Substitutions in a minibinder against a Pedobacter PemK/MazF toxin

Target, a type II toxin-antitoxin system PemK/MazF family toxin from Pedobacter: MPAYKRGDVLLVYFPFSDDPNQSKLRPAVLLEDSIDDHIVVKCTKTDVSKYGPCIKVNKGSSEYEDMGLWEPTYISITETAELKKHDIHSYLGECPESLIDKIDELCEKHKKGN

Starting binder: DRERLRRRLKEARRLGQSLYDRYRAEGMSEAEAKEAAFDDLARQPAFDMEELMALFAAAIAWLDDDDVPNPPEFERLLRRFLERYRELRRR

Computed backbone of the complex, before any changes:
């Protein structure tokens, strides 16, 4: 079983925001991989750009292909979750370094309250 | 080998997307087209069944609203897929 790393795109049981006892499988990008916790950011097909910072990954782009996506997707910067190992179902792909850098930039911007 | 796995998943996904697009163009619903594309992929000797299961589960999970449980037809489709996966593994 390969070790996961920062920038991996994983299929995970992502908890519902208003009922964290419920979850559903969806793609997510791994931001932090510690011994006990895995911090991921949600990928969604919903256009969330009017609700907060996000990155659109267009169908057919090189990052789309590398990330293992089947649908155009948004990386929803404000929607993160802390997961245990058993919440991670499978590996889908990985983000290129430039995309990881962009995610970091937006996360820092959001924390500072732009 | 992580690079080999990534390459294999990429190949499976490209083929699956091409099959799905073709079936959709032929008039199949999203659920029917995904199931048909997976059936074709599962018959490919070159792909690992775990790789195909991950791609299929991702495609199903991607269809619905973010914080809404899967519709019953998705759950039924997922159960059908898992049954078929078990059948293919016995061979």
């Amino acid at each position: 079983m390969p070790a996961y790393k920062r920038g991996d795109v994983l299929l995970v049981y992502f908890p519902f925001s208003d009922d964290p006892n419920q979850s559903k499988l969806r793609p997510a990008v791994l931001l932090e991989d510690s011994i006990d916790d895995h911090i991921v950011v949600k990928c969604t097909k919903t256009d969330v750009s009017k609700y907060g910072p996000c990155i659109k990954v267009n169908k057919g782009s090189s990052e789309y292909e590398d990330m293992g996506l089947w649908e155009p997707t948004y990386i929803s910067i404000t929607e993160t979750a802390e997961l245990k190992k058993h919440d991670i179902h499978s590996y889908l792909g990985e983000c290129p370094e430039s995309l990881i850098d962009k995610i970091d930039e937006l996360c820092e911007k959001h924390k500072k309250g732009n | 080998d992580r690079e080999r796995l990534r390459r294999r998943l990429k190949e499976a996904r490209r083929l699956g997307q091409s099959l799905y697009d073709r079936y959709r163009a032929e008039g199949m619903s999203e659920a029917e087209a995904k199931e048909a594309a997976f059936d074709d992929l599962a018959r490919q000797p070159a792909f690992d069944m775990e790789e195909l299961m991950a791609l299929f589960a991702a495609a199903i999970a991607w269809l619905d609203d973010d914080d809404v449980p899967n519709p019953p037809e998705f759950e039924r489709l997922l159960r059908r897929f898992l049954e078929r996966y078990r059948e293919l593994r016995r061979r």

Every structure and effect described here is a computed prediction, not a measurement.

1. Is the binder's Arg13Met variant worth pursuing for binding? Result: No, it is predicted to bind worse than the starting design. Arg13, in helix 1, lies against the target's Gly68, Leu69 and Trp70. With methionine the binder cannot be placed reliably, so there are no new contacts to compare. This loop may need arginine's charge or hydrogen-bonding tip.

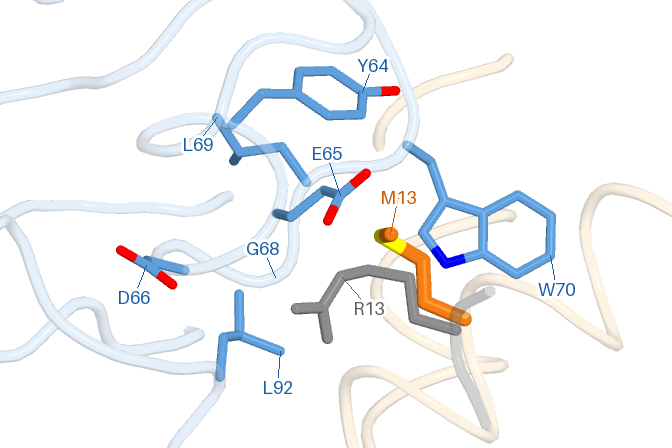
Arg13Met near target Gly68, Leu69 and Trp70, with the old side chain gray, the new one orange and target residues blue. In every panel, a dashed line is a polar contact in that particular model; the text goes by what most predictions agree on, which may be fewer bonds.

2. If Arg6Gln were adopted, would it be worth keeping? Result: Yes, predicted binding improves, making this the best design so far. In helix 1, Arg6 forms a salt bridge with target Glu94. Glutamine hydrogen-bonds to Glu94 and also to target Tyr91, against which it packs, so its neutral amide may suit both strand residues. Elsewhere, binder Phe74 meets target Leu25, while binder Leu9 and Arg14 lose contacts with target Leu92 and Glu65, respectively.

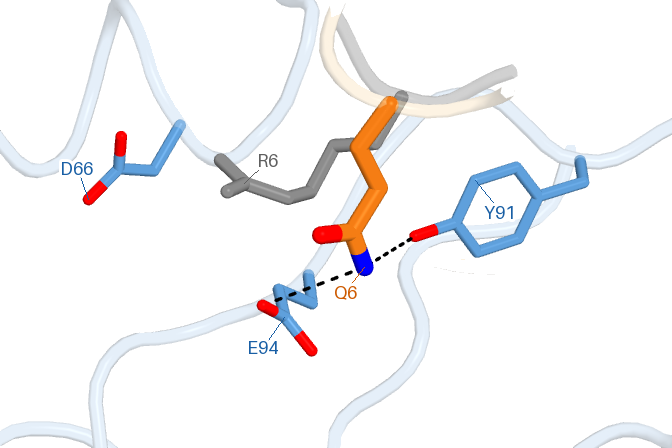
Arg6Gln with target Tyr91 and Glu94.

3. Is Lys10Arg a neutral change for binding? Result: No, it is predicted to be detrimental. Lys10, in helix 1, pairs with Asp66 in a target helix. Arginine keeps the positive charge, yet the modelled complex becomes uncertain, and the contacts do not explain why.

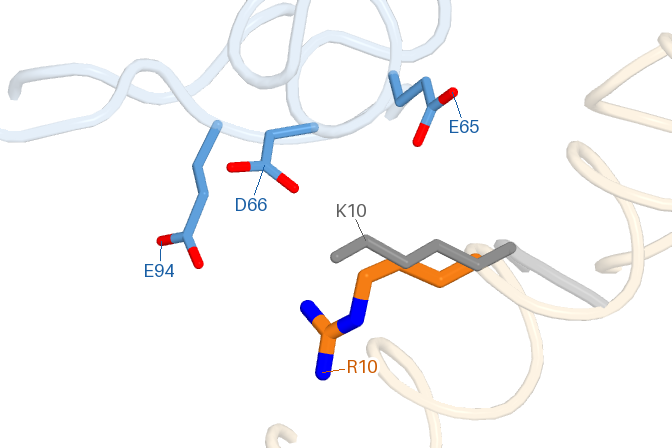
Lys10Arg near target Glu65, Asp66 and Glu94.

4. Following Trp62Ser, how does the binder compare with the best design so far? Result: It is predicted to bind far better, and Ser62 is carried forward. Trp62, in helix 3, rests against target Pro27, Thr44, Lys45 and Glu71. Serine keeps the backbone hydrogen bond to Lys45 and adds a hydrogen bond to Glu71. Removing the large ring may let the following binder loop settle, since its Asp64 and Asp66 gain contacts with target Lys45 and Thr46.

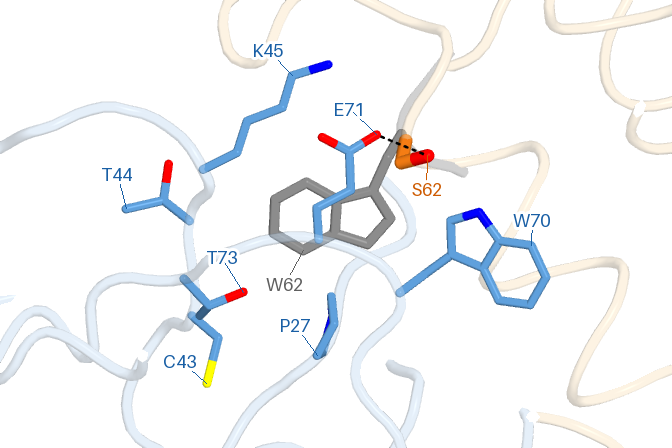
Trp62Ser among target Pro27, Thr44, Lys45 and Glu71.

5. Does Gly16Ala hurt or help binding? Result: It helps in the prediction, and is kept. Gly16, in helix 1, only grazes target Trp70, whereas alanine packs against it. The added methyl group probably fills a small gap, and may also steady the helix.

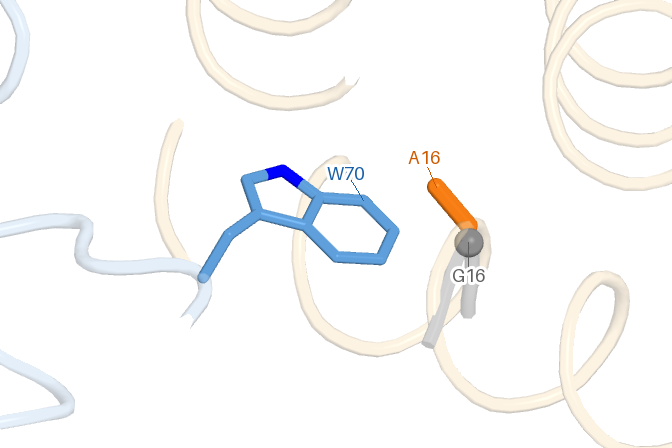
Gly16Ala beside target Trp70.

6. Is the Gln6Arg variant worth pursuing? Result: Not for binding, which is predicted to stay about the same, so Gln6 remains. Arginine gives up the contacts with target Tyr91 but restores the salt bridge to target Glu94, which binder Arg2 now pairs with too. Glutamine's earlier advantage seems to depend on the rest of the design.

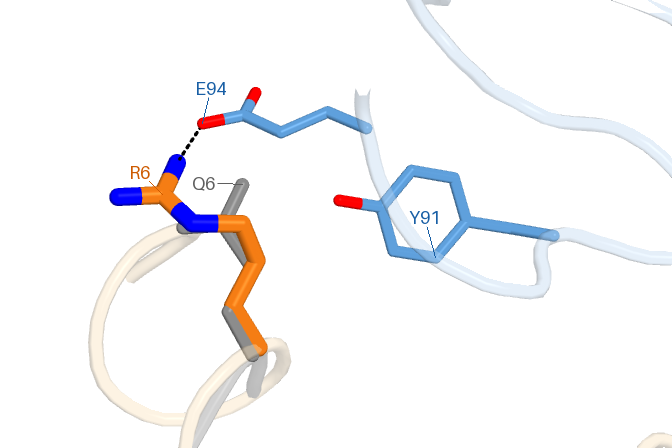
Gln6Arg with target Tyr91 and Glu94.

7. If Ser62Lys were adopted, would it be worth keeping? Result: No, predicted binding declines sharply. Ser62 hydrogen-bonds to target Glu71 and, through the backbone, to target Lys45. Lysine might seem a good partner for the glutamate, but no dependable binding arrangement emerges. Like tryptophan, it may be too large here, and its charge may sit poorly near Lys45.

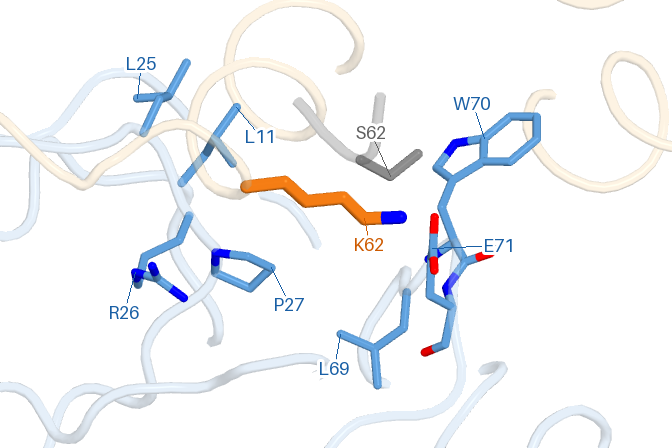
Ser62Lys laid onto the earlier design's pose, near target Pro27, Trp70 and Glu71.

8. Is Arg2His a neutral change? Result: No, it is predicted to weaken binding. At the start of helix 1, Arg2 forms a salt bridge with target Asp8 and hydrogen-bonds to the backbone of target Ala3, despite the like charge of nearby target Lys5. Shorter and mostly uncharged, histidine makes neither bond, though it touches Lys5 and hydrogen-bonds to target Tyr91. Binder Gln6 also loses Tyr91, and binder Leu5 loses target Met1. Arginine's reach and charge probably anchor this end.

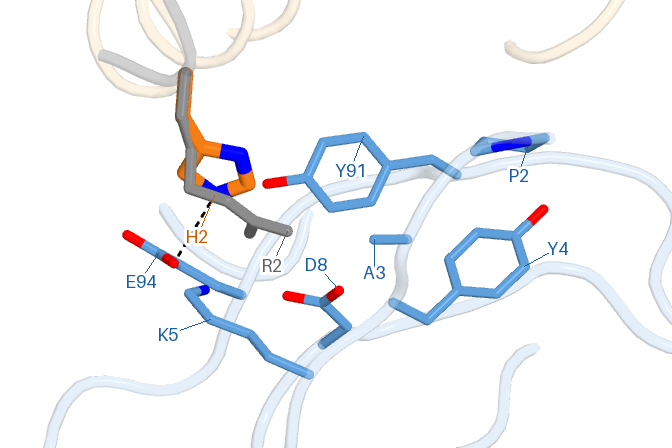
Arg2His near target Ala3, Lys5, Asp8 and Tyr91.

9. Following Ala58Leu, how does the binder compare with the best design so far? Result: It is expected to bind better, and takes its place. Ala58, in helix 3, touches target Leu11 and Leu92. Leucine keeps both and also reaches target Pro27, Leu69 and Trp70, apparently filling a hydrophobic pocket. Binder Gln17 gains a hydrogen bond to the Trp70 backbone, while binder Gln6 and Ser62 lose some packing.

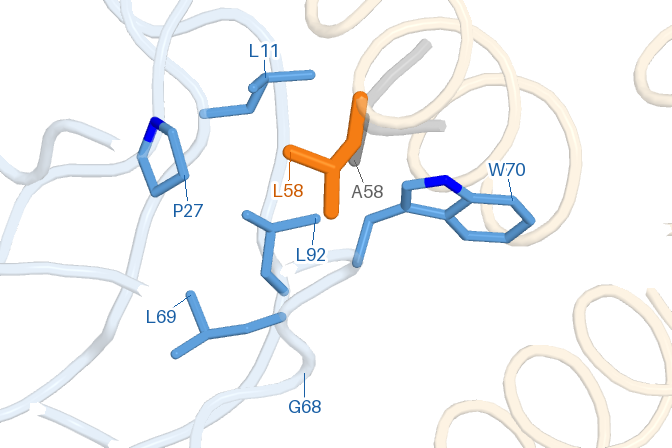
Ala58Leu among target Leu11, Pro27, Leu69, Trp70 and Leu92.

10. Does Lys10Arg hurt or help in the present design? Result: Neither, as predicted binding is similar, and Lys10 stays. Arginine preserves the salt bridge to target Asp66 without lysine's packing against it. The interface may now tolerate a substitution that unsettled candidate 3, but arginine brings no gain in either setting.

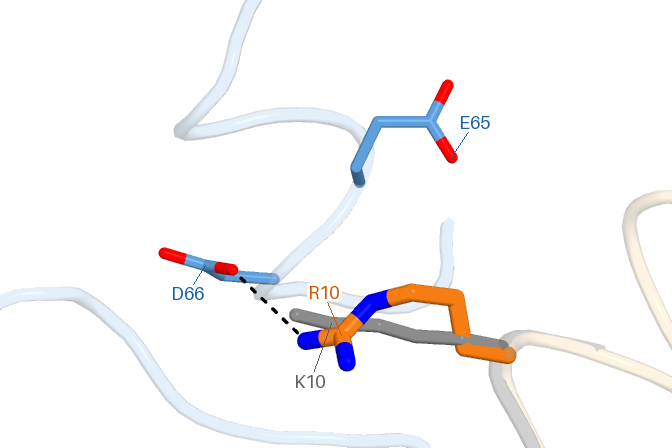
Lys10Arg near target Glu65 and Asp66.

11. Is the Asp21Ala variant worth pursuing? Result: Not for binding, which is essentially unchanged in the prediction, so Asp21 stays. Neither side chain at this helix 1 position makes lasting contact with the target. A new hydrogen bond from binder Gln17 to target Tyr64 brings no evident benefit.

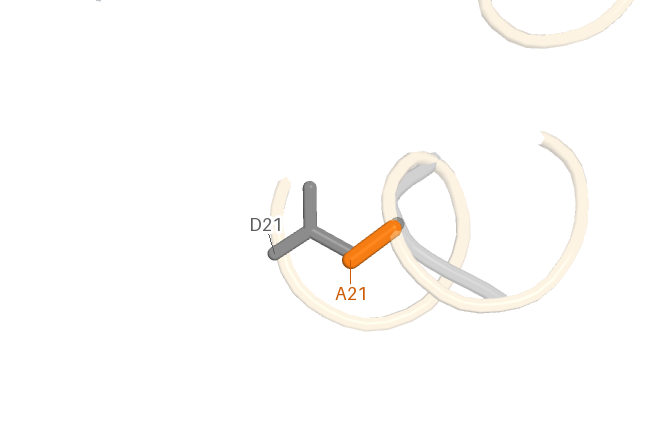
Asp21Ala, with no target residue close enough to be drawn.

12. If Ala59Pro were adopted, would it be worth keeping? Result: No, predicted binding falls steeply. Ala59 packs against target Trp70 from helix 3, and with proline the binder's placement becomes uncertain. Proline cannot donate a backbone hydrogen bond, so it probably distorts the helix that also carries Leu58 and Ser62.

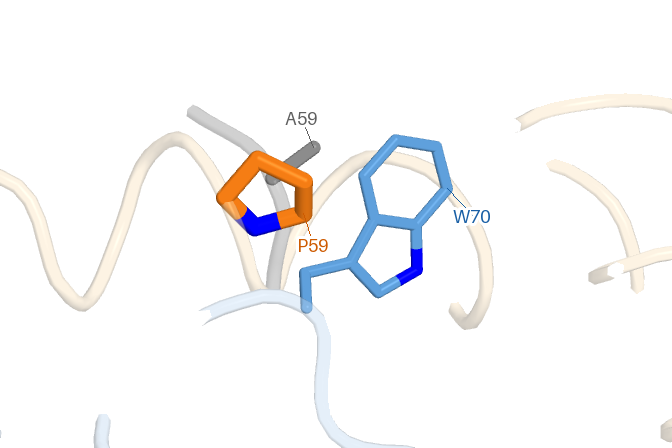
Ala59Pro beside target Trp70.

13. Is Leu82Ala a neutral change? Result: Yes, it is predicted to be about neutral, and is not carried forward. Neither leucine nor alanine at this helix 4 position consistently touches the target, which probably explains the tolerance. Elsewhere, binder Val68 gains a backbone hydrogen bond to target Lys24.

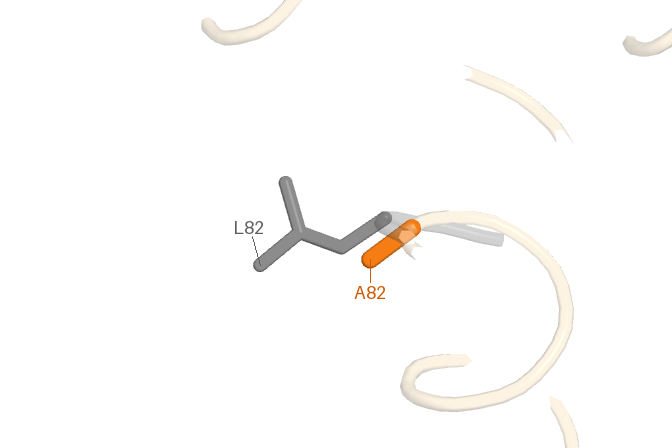
Leu82Ala, with no target residue close enough to be drawn.

14. Following Asp65Trp, how does the binder compare with the best design so far? Result: It is predicted to bind comparably, so Asp65 remains. This binder loop residue makes a backbone hydrogen bond to target Lys24, which tryptophan merely brushes. That bond appears dispensable, and the large ring finds no surface to pack against.

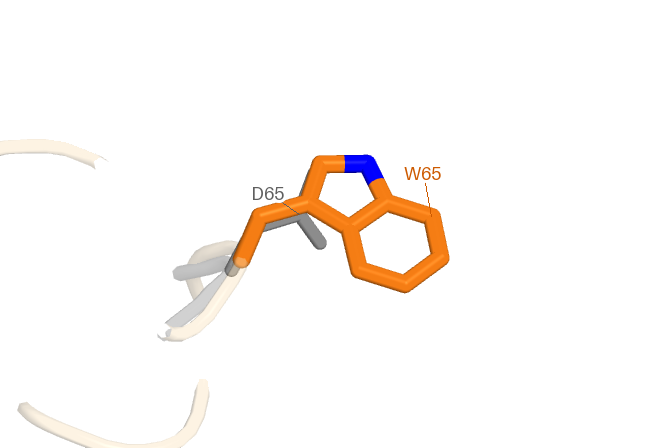
Asp65Trp, with no target residue close enough to be drawn.

15. Does Arg14Lys hurt or help binding? Result: Neither, according to the prediction, and Arg14 stays. In the best design so far, this helix 1 arginine forms a salt bridge with target Glu65, which lysine hardly reaches. The pairing may contribute little, or a new backbone hydrogen bond from binder Ala61 to target Lys24 may offset its loss.

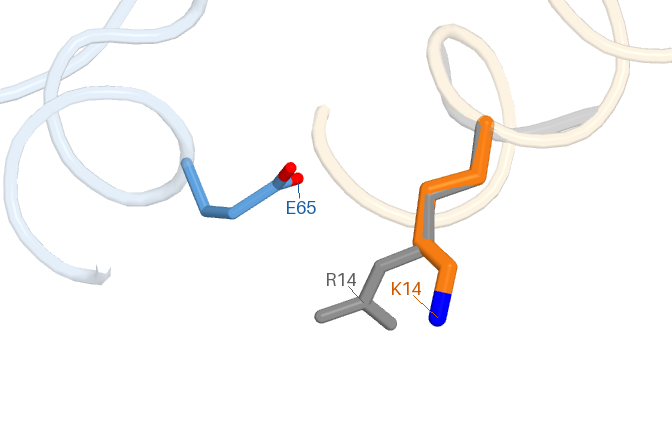
Arg14Lys beside target Glu65.

16. Is the Ser62Thr variant worth pursuing? Result: Not especially, since predicted binding barely changes, and Ser62 is retained. Threonine keeps the backbone hydrogen bond to target Lys45, and both packs against and hydrogen-bonds to target Glu71, contacts that serine no longer makes in this design. A backbone hydrogen bond to target Lys24 shifts from binder Asp65 to Ala61. Either small hydroxyl-bearing side chain seems to fit.

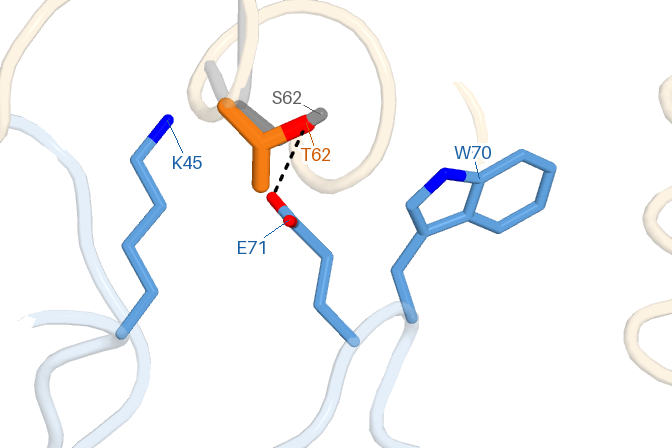
Ser62Thr near target Lys45, Trp70 and Glu71.

The best design overall is candidate 9, which carries Arg6Gln + Gly16Ala + Ala58Leu + Trp62Ser. Its interface is modelled with confidence, and it is predicted to bind far better than the starting design.

Final binder: DRERLQRRLKEARRLAQSLYDRYRAEGMSEAEAKEAAFDDLARQPAFDMEELMALFALAIASLDDDDVPNPPEFERLLRRFLERYRELRRR

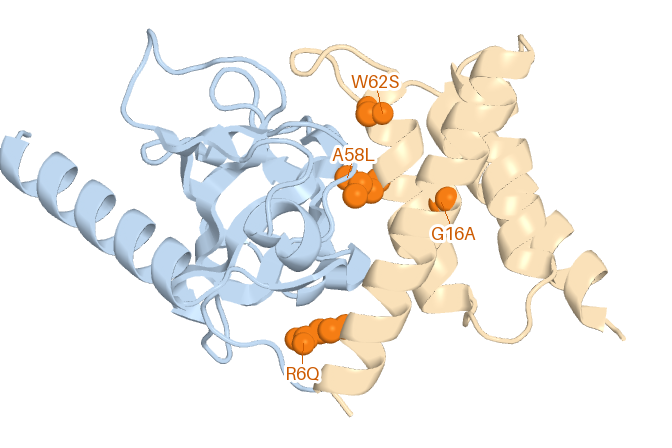
The whole final complex, with the target pale blue, the binder pale orange and side chains that differ from the start as orange spheres.

The predictions favor close nonpolar packing around target Trp70. Leucine at binder position 58 fills the pocket lined by that residue and target Leu11, Pro27, Leu69 and Leu92, while alanines at 16 and 59 rest against the tryptophan. At binder position 62 they favor serine or threonine, which probably leaves room for the following loop, where binder Asp66 engages target Arg26, Thr44, Lys45 and Thr46.

Along helix 1, the predictions favor arginine at 2 for target Asp8, and arginine at 13, which in the final design pairs with target Glu65 and bonds to the backbone of target Leu69. Lysine at 10 suits target Asp66, and glutamine at 6 suits target Tyr91 and Glu94, though arginine does about as well at either position in later designs. Binder positions 14, 21, 65 and 82 tolerate the substitutions tried. The predictions argue against histidine at 2, methionine at 13, glycine at 16, proline at 59, and tryptophan or lysine at 62.